Researcher: How does the starting nanobody sit on its target, a putative ester cyclase from Actinomycetota?

Target: MLADPAAQAYTQEELRNLEVVRALRRATVEGRKAYMSPGVRIHRRGMAHLAARSGASYTPEGLPDRADEIHAMIAKGDRVWAVWTIHATHDGHLFGQEPTGRPVEVLEVGIWRLADGKVVEAWFLADEYALAQTFGLLP

Starting binder: QVQLVESGGGLVQVGGSLRLSCVVSGSVSNMLEIGWYRQAPGKRREMVADIWIGGSAEYAGSVKGRFTISRDNAKKTSYLQMNNVKPEDTGVYYCRLLSAPAYWGQGTQVTVSS

Folding the sequences together gives this model.
Amino acid sequence: MLADPAAQAYTQEELRNLEVVRALRRATVEGRKAYMSPGVRIHRRGMAHLAARSGASYTPEGLPDRADEIHAMIAKGDRVWAVWTIHATHDGHLFGQEPTGRPVEVLEVGIWRLADGKVVEAWFLADEYALAQTFGLLP
Amino acid sequence: QVQLVESGGGLVQVGGSLRLSCVVSGSVSNMLEIGWYRQAPGKRREMVADIWIGGSAEYAGSVKGRFTISRDNAKKTSYLQMNNVKPEDTGVYYCRLLSAPAYWGQGTQVTVSS
């Protein structure tokens, strides 16, 4: 009989970090700021490319009903990895476009580095191709 | 092989109570969060309640104060106590385990009748 030894026992720091990221994924955009350290570094190159093509930044007001469905989440040391699907409706201005009412379904992966219960660095990759397709930003 | 098996569904009268159980079998890396979701005909699946590995629980607004989620980590089981049920609570109730990856049960039908 296999006991849960295949499940890595998390340290207390790792459990705390997992709880922070879980809370972060469920918080409002404003509420997420409480989990960020001063001087946090965010790496989001795919979204930067999309903003450049549209001439407008991503704005969370474009997807006011956004909800994230987490598919997997793990911790090791001071880092957390997760993959989730964004479920939203285009109900606000986004990428310079008027609301269309279209559904937005986008897979995203994130890695967070944490210290003292706060995010100090993060890397994100979303399905920016799907976003570009949805918003007519492909060449 | 990880399996989630829901039980305890069935017919319940408006204002009545029902207790659902979800048993996790097999080897999992971590049981970070166990949740209950429901789907009514023609609607999207929605979160009802979930409970974190540390015991912290969250509820959908529509069920808060009426439903209680709990987990027994030793038995690898979650319970959803449904009190004062309403017709809008009718649907298929699914257990979800967040690990790496997430796992879903096959669902159990709950039908609220007047």

Modeller: Every structure and outcome here is computed, with no binding measured. Numbering runs sequentially along each chain, not by an antibody scheme.

The binder's Glu33, Asp50 and Glu58 form salt bridges with the target's helical Arg22 and Arg26. Binder Trp52 lies against target Leu18, Glu19, Arg22 and Met73, while CDR1 covers target Tyr10. CDR3 follows a target strand at Ile70 and His71.

Researcher: Should Glu58→Asp be considered a gain-of-binding swap?

Modeller: No, predicted binding is about neutral, so the starting design stays. The shorter CDR2 acid still pairs with target Arg22 and Arg26 and now also rests against Arg26, suggesting either length can deliver the charge.

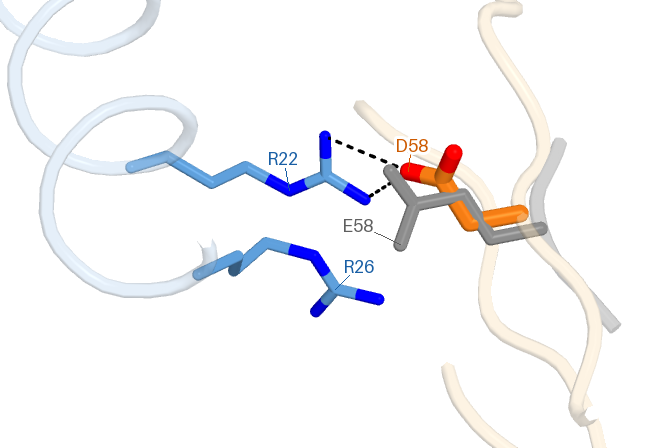
Binder Glu58→Asp, with the old side chain gray, the new one orange, and target Arg22 and Arg26 blue. In every panel, a dashed line is a polar contact in that particular model; some don't hold up in repeat predictions, and the text doesn't count them.

Researcher: What is your best estimate of how Ala102→Glu affects binding?

Modeller: It strengthens it, by this prediction, and becomes the running best. This CDR3 residue keeps its packing and backbone hydrogen bond with target His71, and glutamate adds a further hydrogen bond there. That may outweigh the like charge of nearby target Glu69.

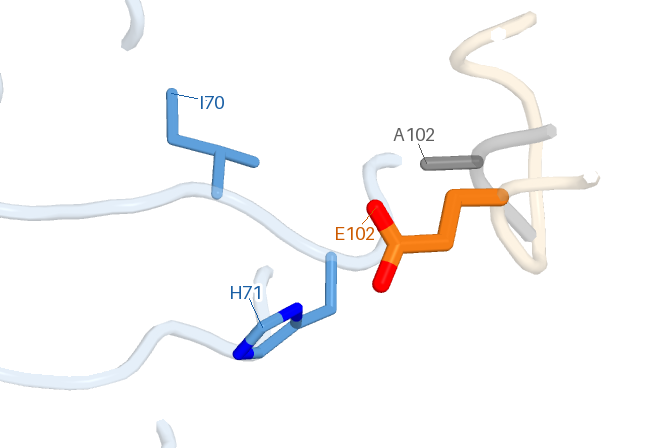
Binder Ala102→Glu beside target Ile70 and His71.

Researcher: Does Leu32→Ala/Glu58→Gln weaken or strengthen the association?

Modeller: It weakens it greatly in the prediction, which finds no reliable placement for the binder. In the running best, CDR1's Leu32 nestles against target Tyr10, Leu18 and Met73, and binder Glu58 pairs with target Arg26. Losing hydrophobic bulk or charge could each hurt, but their effects cannot be separated.

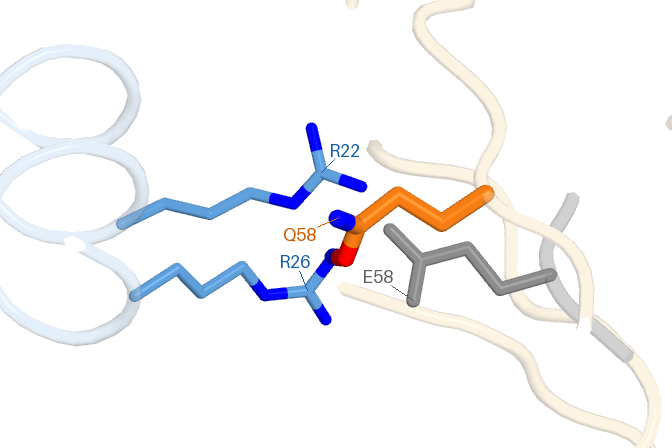
Binder Glu58→Gln with target Arg22 and Arg26.

Researcher: Where does Val28→Leu/Ser99→Met belong: stronger binder, weaker binder or no change?

Modeller: A much weaker binder, as modelled. Beforehand, CDR1's Val28 only grazes target Ala6, and CDR3's Ser99 shares a backbone hydrogen bond with target Met73. Larger side chains might crowd these spots, but the new arrangement is too uncertain to show a cause.

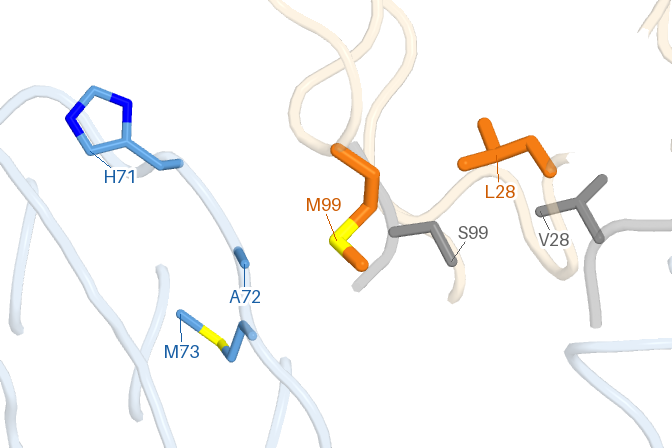
Binder Val28→Leu/Ser99→Met with target His71, Ala72 and Met73.

Researcher: Does Trp52→Ile/Glu58→Asp bind less or more avidly than the running best?

Modeller: Far less avidly, by prediction. In CDR2, isoleucine still meets target Glu19 and Arg22 but loses tryptophan's contact with Leu18, and binder Leu32 comes off target Tyr10. Binder Asp58 bridges to both target arginines and is neutral in the starting design, so losing the broad aromatic ring is the likelier cause.

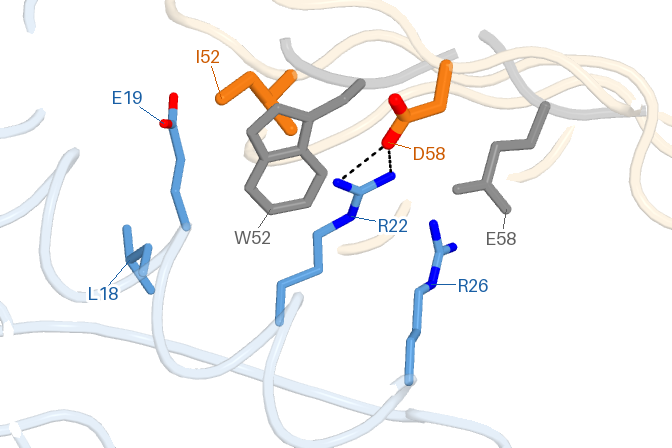
Binder Trp52→Ile/Glu58→Asp with target Leu18, Glu19, Arg22 and Arg26.

Researcher: With Ser29→Thr/Glu33→Asp, does the binder hold on any differently?

Modeller: Yes, it is predicted to lose much of its hold, with no dependable bound arrangement. Both positions lie in CDR1, where Ser29 skims target Ala6, Ala7 and Ala9, and Glu33 pairs with target Arg22 and Arg26. A shorter acid may reach those arginines poorly, though threonine could also contribute.

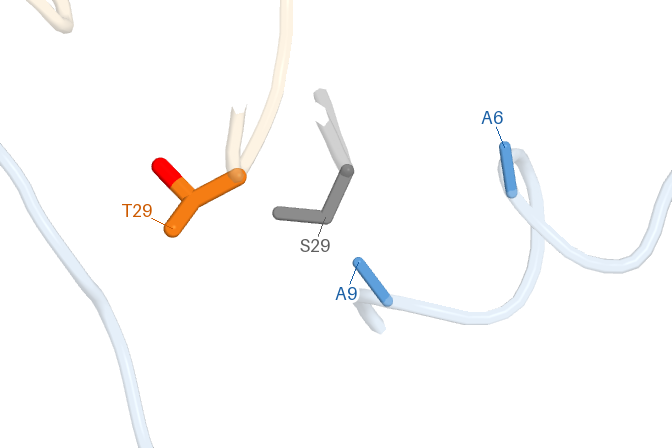
Binder Ser29→Thr, laid onto the earlier design's pose, near target Ala6 and Ala9.

Researcher: Does Glu58→Asp alone gain binding now that the binder carries Glu102?

Modeller: No, computed binding is about the same, and Glu58 stays. Here glutamate pairs only with target Arg26, while aspartate also engages Arg22. An added salt bridge need not help, perhaps because other binder acids already serve that arginine.

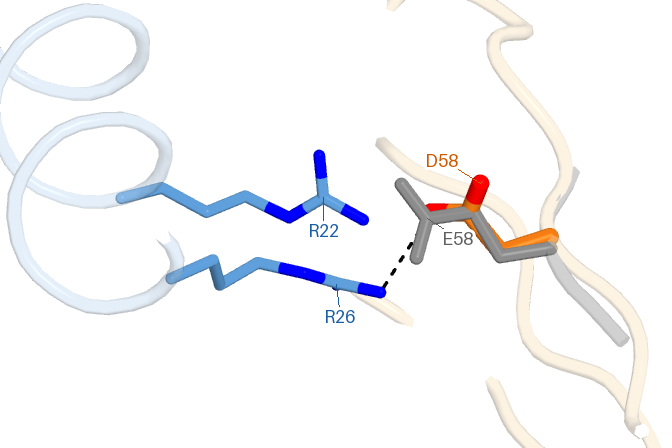
Binder Glu58→Asp beside target Arg22 and Arg26.

Researcher: Would you estimate that Ser56→Thr/Pro101→Leu strengthens, weakens or preserves binding?

Modeller: Strengthens, by the computed estimate, and both swaps join the running best. In CDR2, Thr56 brushes target Arg22, where serine has no lasting contact. In CDR3, Leu101 touches target His71 and Ala72 as lightly as proline does.

The backbone hydrogen bond to target Met73 shifts from binder Ser99 to Ala100, and binder Trp52 replaces Leu32 against that methionine. Removing proline may let the loop resettle, but neither swap can be credited alone.

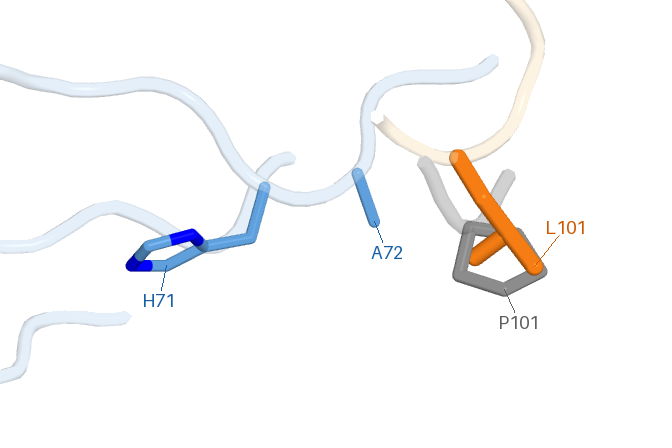
Binder Pro101→Leu beside target His71 and Ala72.

Researcher: Is the association weakened or strengthened by Leu32→His/Leu98→Met?

Modeller: Greatly weakened, in the model. Binder His32 keeps target Tyr10 and gains packing and a hydrogen bond with Met73, but gives up Leu18. CDR3's Met98 spreads from target Ile70 across to Met73, while binder Asp50 loses its salt bridge to target Arg22. A polar ring may suit the hydrophobic patch poorly, or the longer methionine may displace its neighbours.

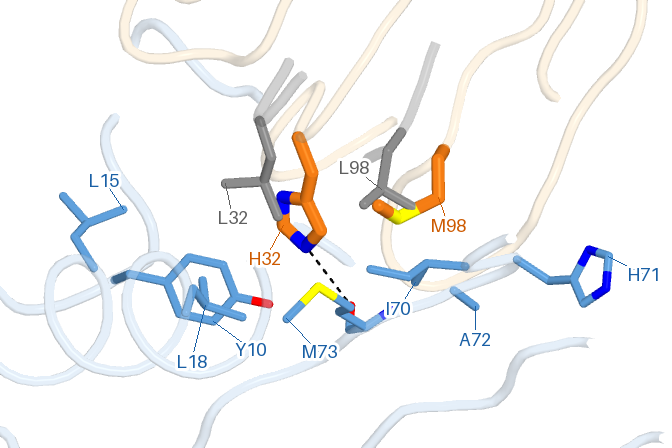
Binder Leu32→His/Leu98→Met with target Tyr10, Leu15, Leu18 and Ile70 through Met73.

Researcher: How would you sort Asn30→Leu/Glu33→Ala: stronger, weaker or unchanged?

Modeller: A weaker binder, by prediction. CDR1's Leu30 stays against target Tyr10 but lacks asparagine's hydrogen bond to the target's Gln8 backbone. Binder Ala33 cannot pair with target Arg22 and Arg26, and binder Asp50 loses those salt bridges too. Disrupting this charged cluster is a plausible cause, though the swaps are not separated.

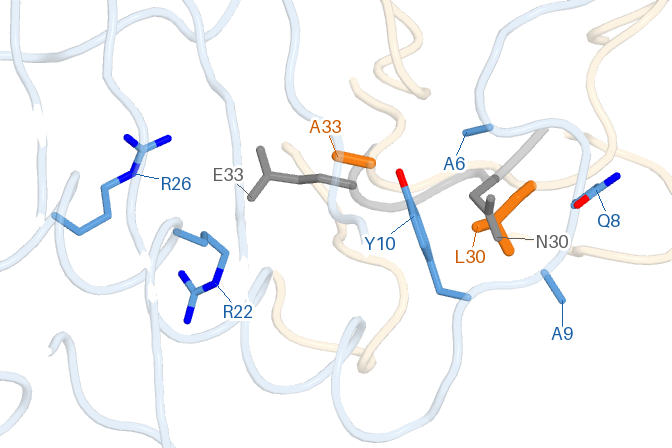
Binder Asn30→Leu/Glu33→Ala with target Gln8, Tyr10, Arg22 and Arg26.

Researcher: Would Thr56→Asp/Ala100→Gly bind more or less avidly than the running best?

Modeller: Less avidly, as computed. Binder Asp56 turns a glancing contact with target Arg22 into a salt bridge, but sits near the target's acidic Glu19. CDR3's Gly100 keeps the backbone bond to target Met73. Charge repulsion or a floppier loop could outweigh the new pairing.

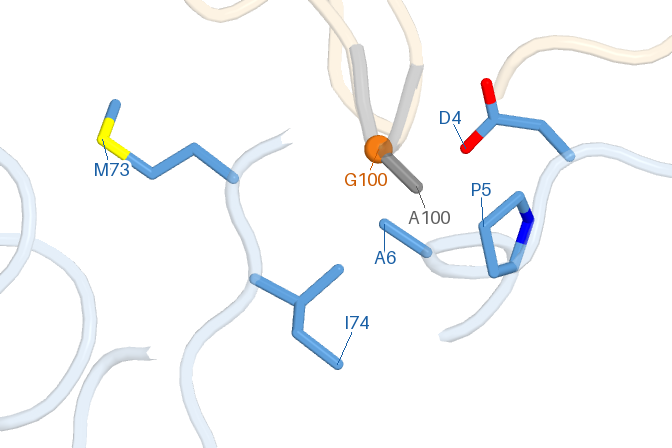
Binder Ala100→Gly with target Asp4, Pro5, Ala6, Met73 and Ile74.

Researcher: If we swap in Asn30→Val/Glu102→Ala, does the hold change?

Modeller: Yes, this design is expected to hold on better, and it becomes the running best. Binder Val30 keeps target Tyr10 while giving up the hydrogen bond to Gln8. Binder Ala102 retains its packing and backbone bond with target His71, shedding both glutamate's extra hydrogen bond and its like-charge encounter with target Glu69.

Since glutamate beats alanine when changed alone in the starting design, valine may drive this gain by offering the tyrosine a nonpolar surface. However, the neighbouring binder residue is now Leu101, so the preference at 102 could also have shifted.

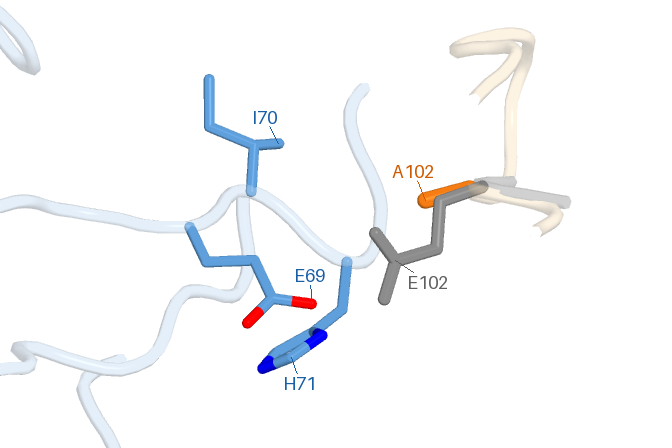
Binder Glu102→Ala beside target Glu69, Ile70 and His71.

Researcher: Does Asp50→Ser/Ile53→Val count as a gain-of-binding design?

Modeller: No, it loses predicted binding. In CDR2, Ser50 offers only a hydrogen bond to target Arg22, replacing salt bridges with Arg22 and Arg26. Binder residue 53 remains at the fringe near target Leu15, so the missing charge seems the more likely explanation.

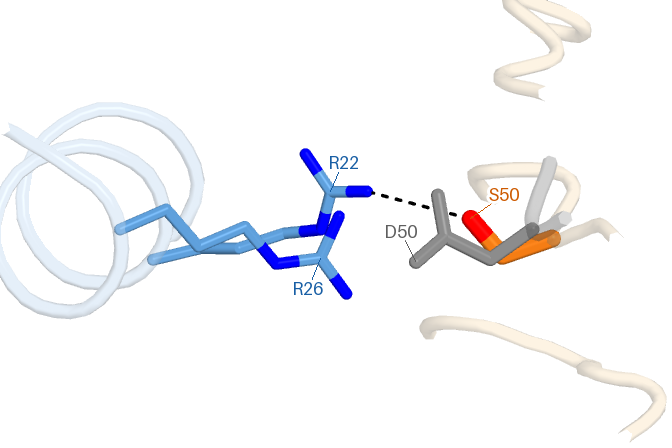
Binder Asp50→Ser beside target Arg22 and Arg26.

Researcher: What is your estimate for Leu98→Phe/Ala100→Ile: is binding strengthened, weakened or preserved?

Modeller: Sharply weakened, by this prediction. Binder Phe98 keeps target Ile70 and adds Ala72 and Met73. Binder Ile100 retains the backbone bond to target Met73 and leans on Ile74. These contacts do not explain the loss, although the added bulk might strain CDR3 against the strand.

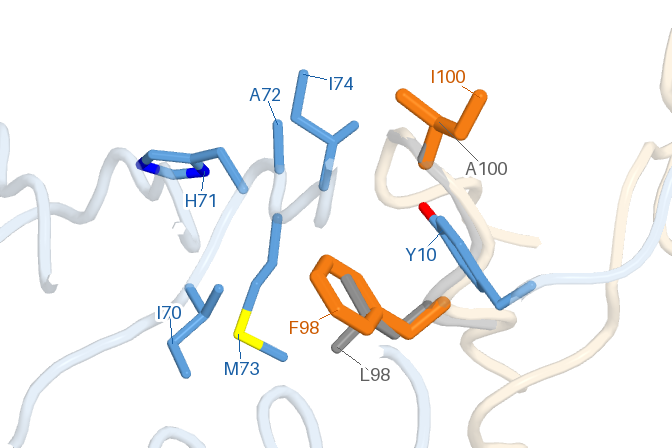
Binder Leu98→Phe/Ala100→Ile with target Tyr10 and Ile70 through Ile74.

Researcher: Does Ser29→Gly weaken or strengthen the association?

Modeller: Neither to any clear degree, as modelled, so serine stays. This CDR1 position makes no persistent contact with the target before or after, which probably explains why the side chain is dispensable.

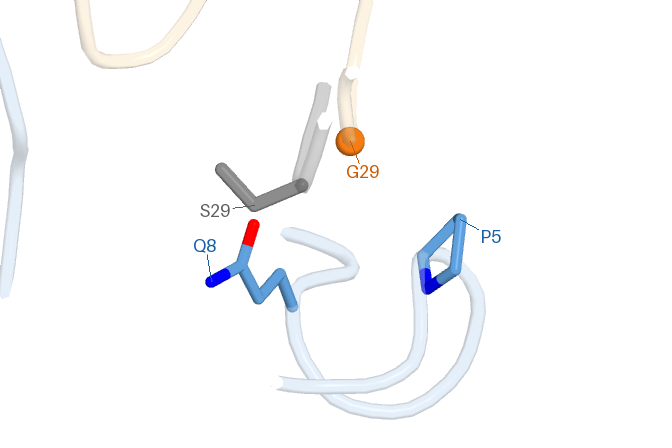
Binder Ser29→Gly with target Pro5 and Gln8.

Researcher: Which design comes out best overall?

Modeller: The one carrying Asn30→Val/Ser56→Thr/Pro101→Leu, with position 102 back to alanine. It is predicted to bind far better than the start, and its interface is modelled with confidence.

Its sequence is: QVQLVESGGGLVQVGGSLRLSCVVSGSVSVMLEIGWYRQAPGKRREMVADIWIGGTAEYAGSVKGRFTISRDNAKKTSYLQMNNVKPEDTGVYYCRLLSALAYWGQGTQVTVSS

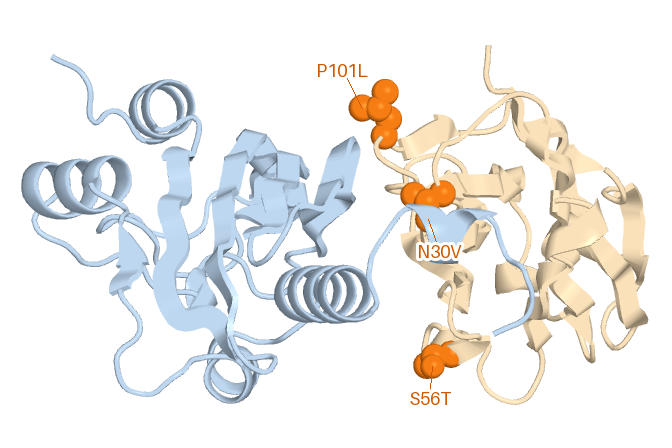
The whole final complex, with the target pale blue, the binder pale orange and side chains that differ from the start as orange spheres.

Researcher: What does this target want from a binder?

Modeller: The predictions favor an acidic cluster facing target Arg22 and Arg26: binder Glu33, Asp50 and either glutamate or aspartate at 58. Beside it they favor hydrophobic cover, with binder Trp52 across the target helix, Leu32 on target Tyr10 and Leu18, and Val30 on that tyrosine.

Along the target strand, binder Arg96, Ala100 and Ala102 hydrogen-bond to the backbone of target Ile70, Met73 and His71 respectively, while binder Leu98 rests on Ile70. Glutamate can also serve at 102. The binder's Thr56 and Leu101 are supported only as a pair, and Val30 only alongside the return to Ala102.

Designs that strip charge from the cluster, shrink binder Leu32 or Trp52, or put longer or bulkier side chains at binder positions 98 to 100 all fare worse, though each comes from paired swaps. The predictions favor preserving the charge pairing and backbone fit over simply adding contacts.